# Substitutions in a helical minibinder against FliJ

A tryptophan in a loop between two helices is the landmark of this site on the flagellar protein FliJ. The helices on either side present a mix of aliphatic, aromatic and polar side chains, many of them charged.

Target sequence: MHDKDREIDSWNQRLRHVADDQYAKEREIRRQKQLLDEVDFVHNRNNRLFHELGSTWHRDREMAVFLDTQRHEYQRQHFHVVDGMEEEQVRMEREKRALIEKESDYYAARRKVELGGEQV

Starting binder, with 81 residues and three helices: MKSEIEKVGEEIIEVGEKLAKLLDDLGKEEAAKVLKKAVDVIEEGIKLIVELKDSGDPEEAKEWLKKGIRLLVKVVKKFAK

Computed backbone of the complex, before any changes:
Amino acid sequence: MHDKDREIDSWNQRLRHVADDQYAKEREIRRQKQLLDEVDFVHNRNNRLFHELGSTWHRDREMAVFLDTQRHEYQRQHFHVVDGMEEEQVRMEREKRALIEKESDYYAARRKVELGGEQV
Amino acid sequence: MKSEIEKVGEEIIEVGEKLAKLLDDLGKEEAAKVLKKAVDVIEEGIKLIVELKDSGDPEEAKEWLKKGIRLLVKVVKKFAK
Repeated sequence: MHDKDREIDSWNQRLRHVADDQYAKEREIRRQKQLLDEVDFVHNRNNRLFHELGSTWHRDREMAVFLDTQRHEYQRQHFHVVDGMEEEQVRMEREKRALIEKESDYYAARRKVELGGEQV
Repeated sequence: MKSEIEKVGEEIIEVGEKLAKLLDDLGKEEAAKVLKKAVDVIEEGIKLIVELKDSGDPEEAKEWLKKGIRLLVKVVKKFAK
């Protein structure tokens, strides 16, 4: 078995690993988008709940103050969560692009060996 | 006929259970546990609201609803961390 054949096998192994990493990253990105969609859906339903509770307890001053306080805190934290999730999405997309670049580099390195180019 | 608050509560329970599973799959177990508890408390609060239409003692329902709402805010705070 030639040293060239072993080197090509090594690059093929690296290419399989980077492809697995790309697939795992793509799955992470899909899961994050799904989670964000679910968070947004729950948010809309929570807003309806606060509205209905306000209607039910509109003459109860203690309850009205409580509901208003909790609604404001909920909204503030919700937007903080969404901002963080969107930042994470950007990070994951950047990492995916880096894996694509890494794969391109590995293909180029393997082709160089396949053509027998020692200095190229 | 189901009231509007019963319909909204059922939707929150359904989505909350789905979201809790996603959180478990992502390794965010503490947030999932708090969300499951919030769903249980909201369910109990809805039962009390339905009973209030027939009974007329709102103070017990208020305390259950306060508990549920505080848990909802706690879930969002857990996400924010």

All structures and binding effects here are computed, and none is an experimental measurement. Each round tests one substitution in the binder against the parent sequence, the best design up to that point.

## Round 1: V15A

V15A, in helix 1, is predicted to be advantageous and enters the parent sequence. Valine rests against target F41 and V42. Alanine keeps only F41, while binder L26 gains a contact with target R31. The smaller side chain may let the helix settle better along the target.

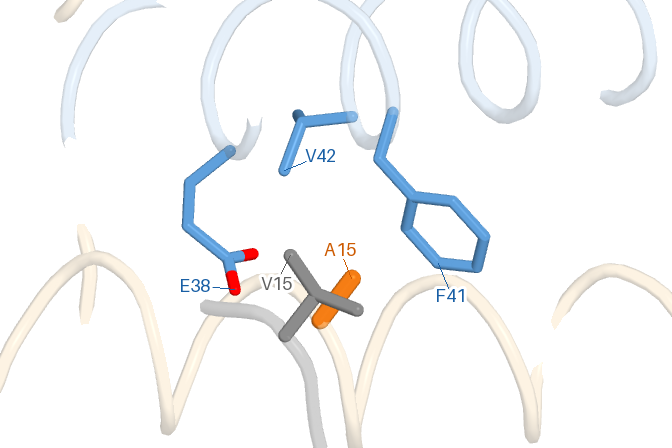
V15A beside target E38, F41 and V42, with the old side chain gray, the new one orange and target residues blue. The close-ups each come from a single predicted structure, whose polar contacts are dashed; some don't hold up in repeat predictions, and the text doesn't count them.

## Round 2: A15I

The prediction for A15I is damaging, so alanine stays. Isoleucine trades target F41 for V42 and R45, and binder I5, V8 and I12 lose their respective contacts with target E52, R48 and R45. Bulk here seems to displace the early turns of helix 1.

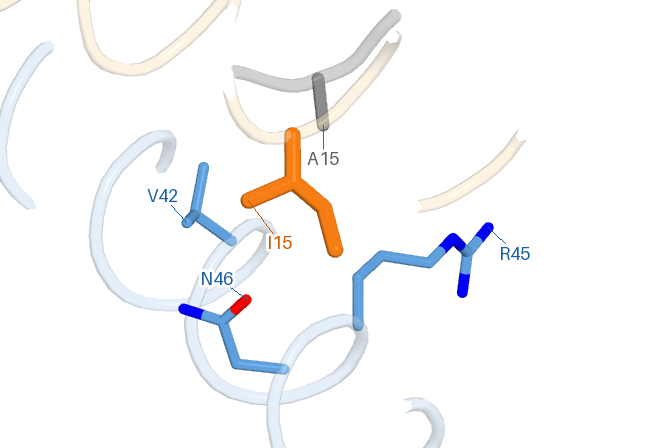
A15I near target V42, R45 and N46, with the old binder overlaid on the new pose.

## Round 3: V8D

V8D is predicted to be damaging and is dropped. In helix 1, valine lies against target R48 and L49. Aspartate forms a salt bridge with R48 but leaves L49 and sits near the target's acidic E52. Repulsion and lost nonpolar contact probably outweigh the new ion pair.

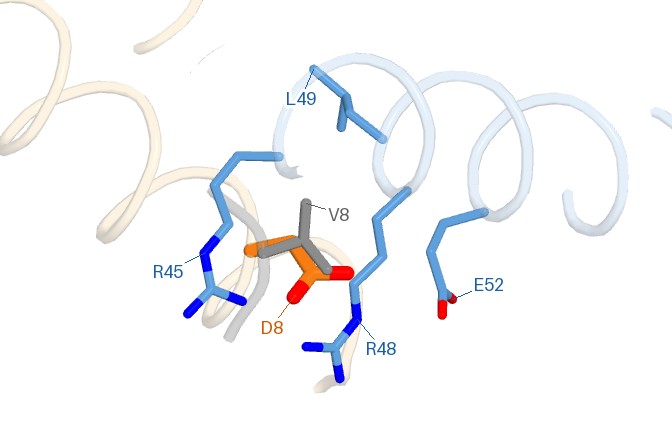
V8D with target R45, R48, L49 and E52.

## Round 4: I69E

In helix 3, I69E is predicted to be severely damaging, and the parent sequence stands. Isoleucine nestles among target F50, L53, F66 and Q70. With glutamate, the binder cannot be placed reliably, plausibly because burying a charge in this largely hydrophobic patch is costly.

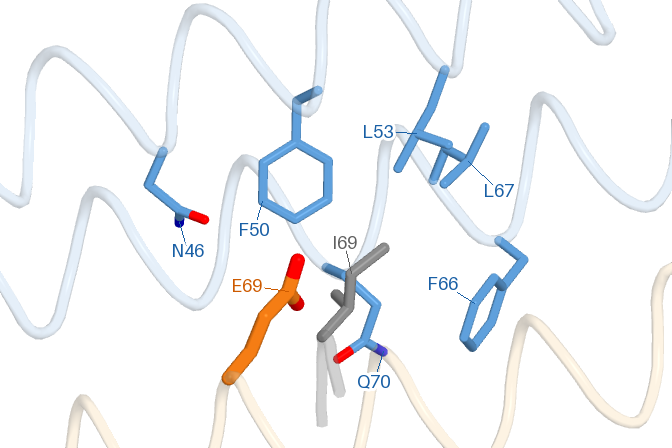
I69E among target F50, L53, F66, L67 and Q70.

## Round 5: K62Y

K62Y, predicted to be highly damaging, is discarded. This helix 3 lysine lays its hydrocarbon stretch against target W57 and M63 and pairs its charge with target D60 and E62. The variant yields no dependable complex to inspect, but tyrosine's inability to form those salt bridges is a likely cause.

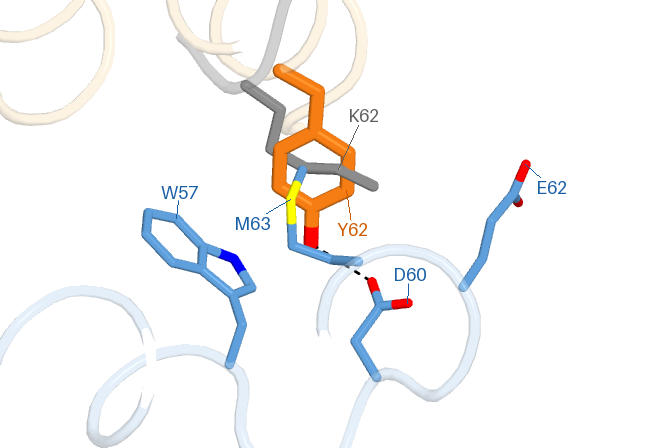
K62Y beside target W57, D60, E62 and M63.

## Round 6: I69T

A strongly damaging effect is predicted for I69T, so isoleucine remains. The bound arrangement again becomes uncertain. Threonine is uncharged and β-branched like isoleucine, but smaller and polar, suggesting that the patch around target F50, L53 and F66 needs a substantial hydrophobic partner.

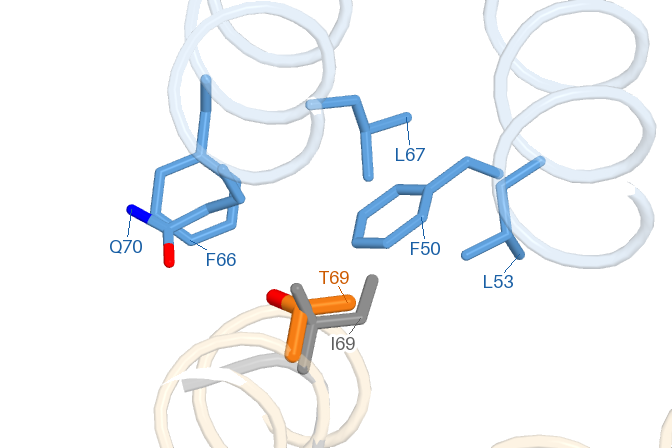
I69T with target F50, L53, F66, L67 and Q70.

## Round 7: I12V

I12V is predicted to be advantageous and is carried forward. Valine, one carbon smaller, preserves the contacts with target R45 and L49. Nearby on helix 1, V8 now reaches target E52 and A15 reaches target V42, which may reflect a closer fit of the helix.

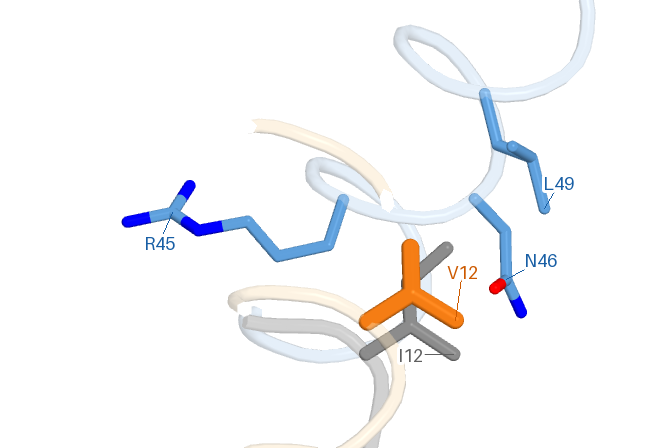
I12V facing target R45, N46 and L49.

## Round 8: L72D

L72D is rejected, with a predicted effect that is severely damaging. This helix 3 leucine only grazes target N46. Aspartate hydrogen-bonds to it, but binder L65 loses contact with target L53. The bond probably cannot repay the cost of stripping water from a carboxylate.

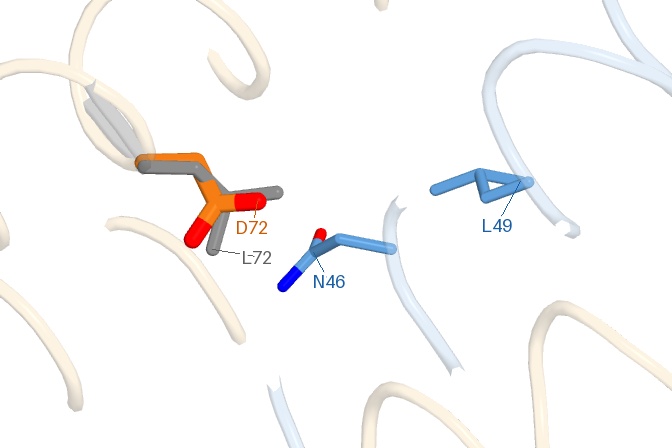
L72D near target N46 and L49.

## Round 9: V73I

Predicted to be damaging, V73I is not kept. From helix 3, valine touches target Q70, E73 and Y74, whereas isoleucine retains only Y74. Although binder A80 gains a contact with target H80, the longer side chain appears to fit this spot less well.

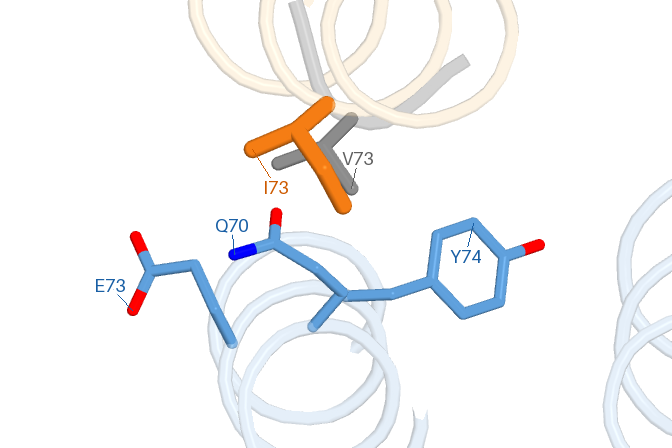
V73I beside target Q70, E73 and Y74.

## Round 10: K62R

K62R is predicted to be damaging, leaving lysine in place. Arginine keeps the contacts with target W57 and M63 and the salt bridges to D60 and E62. Binder E59 even ceases to sit near the like charge of target D60. The contacts do not explain this result.

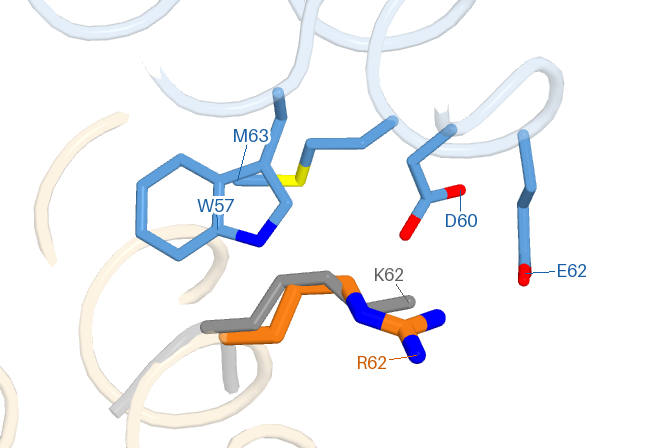
K62R with target W57, D60, E62 and M63.

## Round 11: V12L

V12L is predicted to be tolerated, with no clear change, so valine stays. Leucine also meets target R45 and L49. Binder L19 gains target E38 as binder V8 loses target E52. Since leucine and isoleucine are equal in size, bulk alone cannot explain valine's earlier advantage.

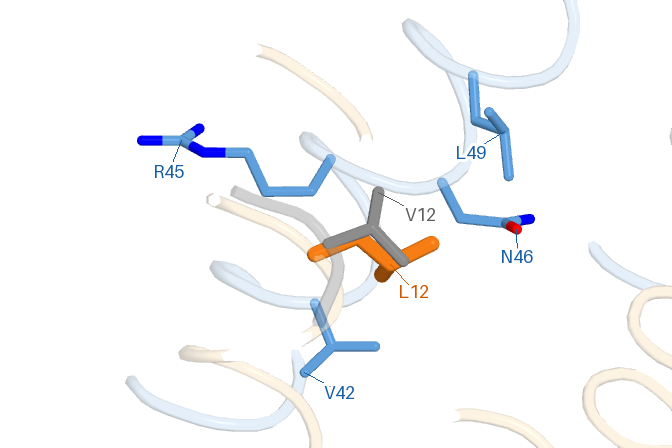
V12L near target V42, R45, N46 and L49.

## Round 12: L22E

The predicted effect of L22E is neutral, and the parent sequence is unchanged. Late in helix 1, leucine contacts target Q34, L35 and E38, while glutamate merely brushes L35. Binder L26 loses target R31, but binder F79 picks up target M85, perhaps offsetting the losses.

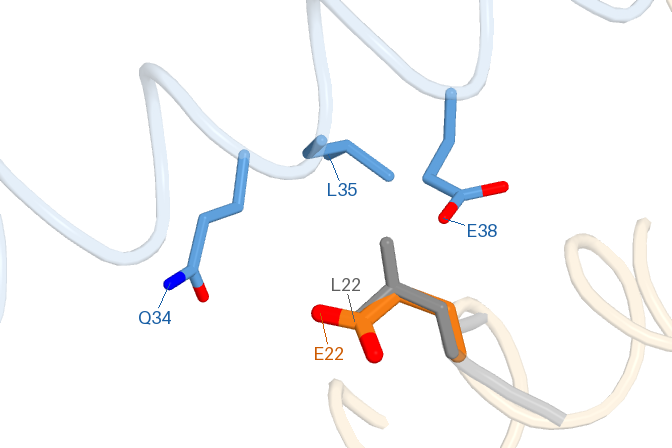
L22E beside target Q34, L35 and E38.

## Round 13: K77G

K77G, late in helix 3, is predicted to be advantageous and joins the parent sequence. Lysine leans on target E73 and Q77, forming a salt bridge with E73. After the substitution, binder G77 and V73 both make backbone hydrogen bonds to target Q77. Binder A61 reaches target W57 and binder A80 reaches target M85, though binder F79 loses target V81. Removing the side chain may open the backbone to the glutamine.

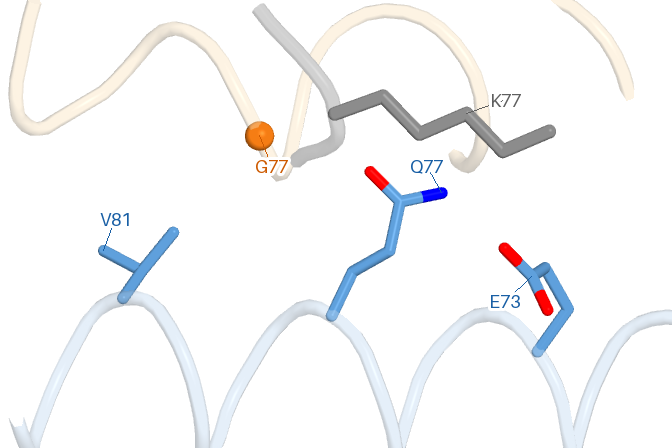
K77G with target E73, Q77 and V81.

## Round 14: G77E

G77E is predicted to be strongly damaging, so glycine is retained. Glutamate finds no lasting partner, and the backbone hydrogen bonds to target Q77 disappear. Binder L19 and V76 also lose target V39 and H78, respectively. New contacts from binder L72 and F79 apparently cannot replace the close approach that glycine allows.

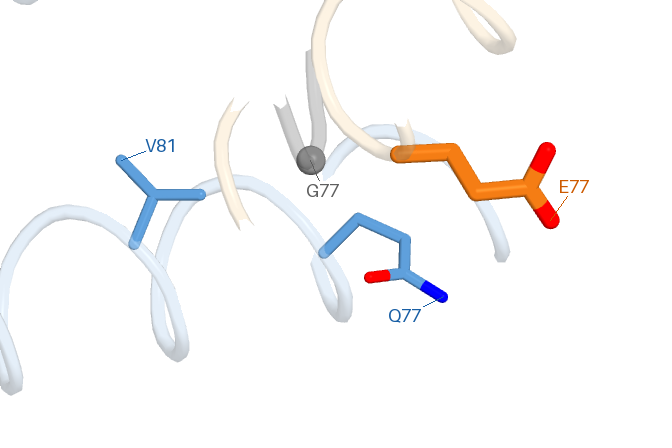
G77E near target Q77 and V81.

## Round 15: E4D

E4D is predicted to be tolerated but brings no clear gain and is not adopted. Early in helix 1, the shorter acid loses the salt bridge to target R48 and the packing against target E52, while staying near E52's like charge. Those lost interactions seem to contribute little.

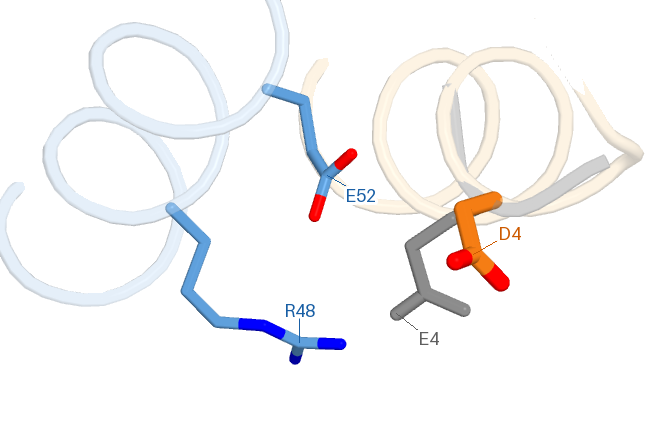
E4D beside target R48 and E52.

## Round 16: L65V

The prediction for L65V is damaging, and leucine stays. In helix 3, valine still touches target L53 and W57 and adds M63. However, binder A61 loses target W57, and binder V73 loses its backbone hydrogen bond to target Q77. The shorter side chain may shift how the helix sits.

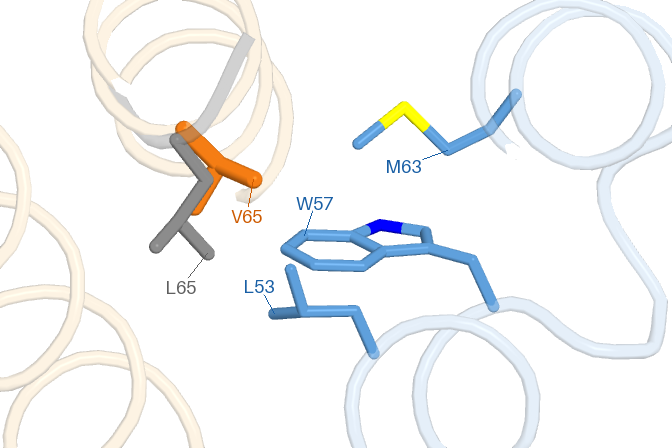
L65V with target L53, W57 and M63.

## The design with I12V, V15A and K77G

The best design carries these three substitutions. It is predicted to bind far better than the starting binder, and its interface is modelled with confidence.

Final sequence: MKSEIEKVGEEVIEAGEKLAKLLDDLGKEEAAKVLKKAVDVIEEGIKLIVELKDSGDPEEAKEWLKKGIRLLVKVVGKFAK

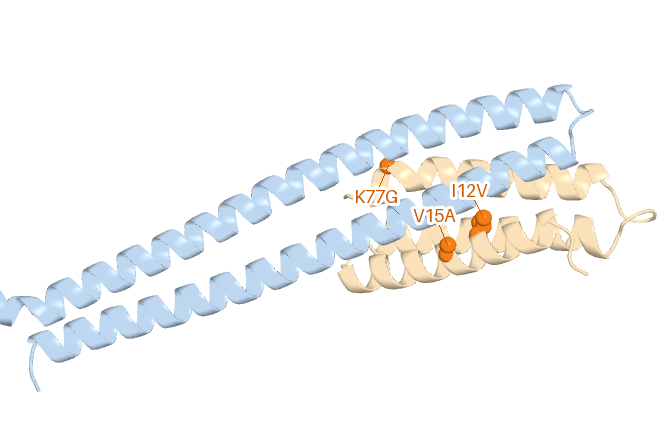
The whole final complex, with the target pale blue, the binder pale orange and the substituted positions as orange spheres.

## What FliJ wants from a binder

The predictions favor an interface carried by binder helices 1 and 3. On helix 3, they call for hydrophobic I69 against target F50, L53 and F66, and leucine at 65 against target L53 and W57. Lysine at 62 suits the tryptophan and its acidic neighbors better than arginine or tyrosine. Farther along, valine is preferred to isoleucine at 73, and glycine at 77 allows backbone hydrogen bonds to target Q77.

On helix 1, they favor nonpolar V8 and valine or leucine at 12 beside target L49, with a small alanine at 15 against target F41 and V42. Binder E11 forms salt bridges with target R45 and R48, as does binder K18 with target E38, though neither position is tested. Binder positions 4 and 22 tolerate the substitutions tried.

The predictions argue against polar residues at binder position 69, acids at 8, 72 and 77, and added bulk at 15. A new salt bridge or hydrogen bond is not enough to justify placing a charge where the binder has a nonpolar side chain facing this target.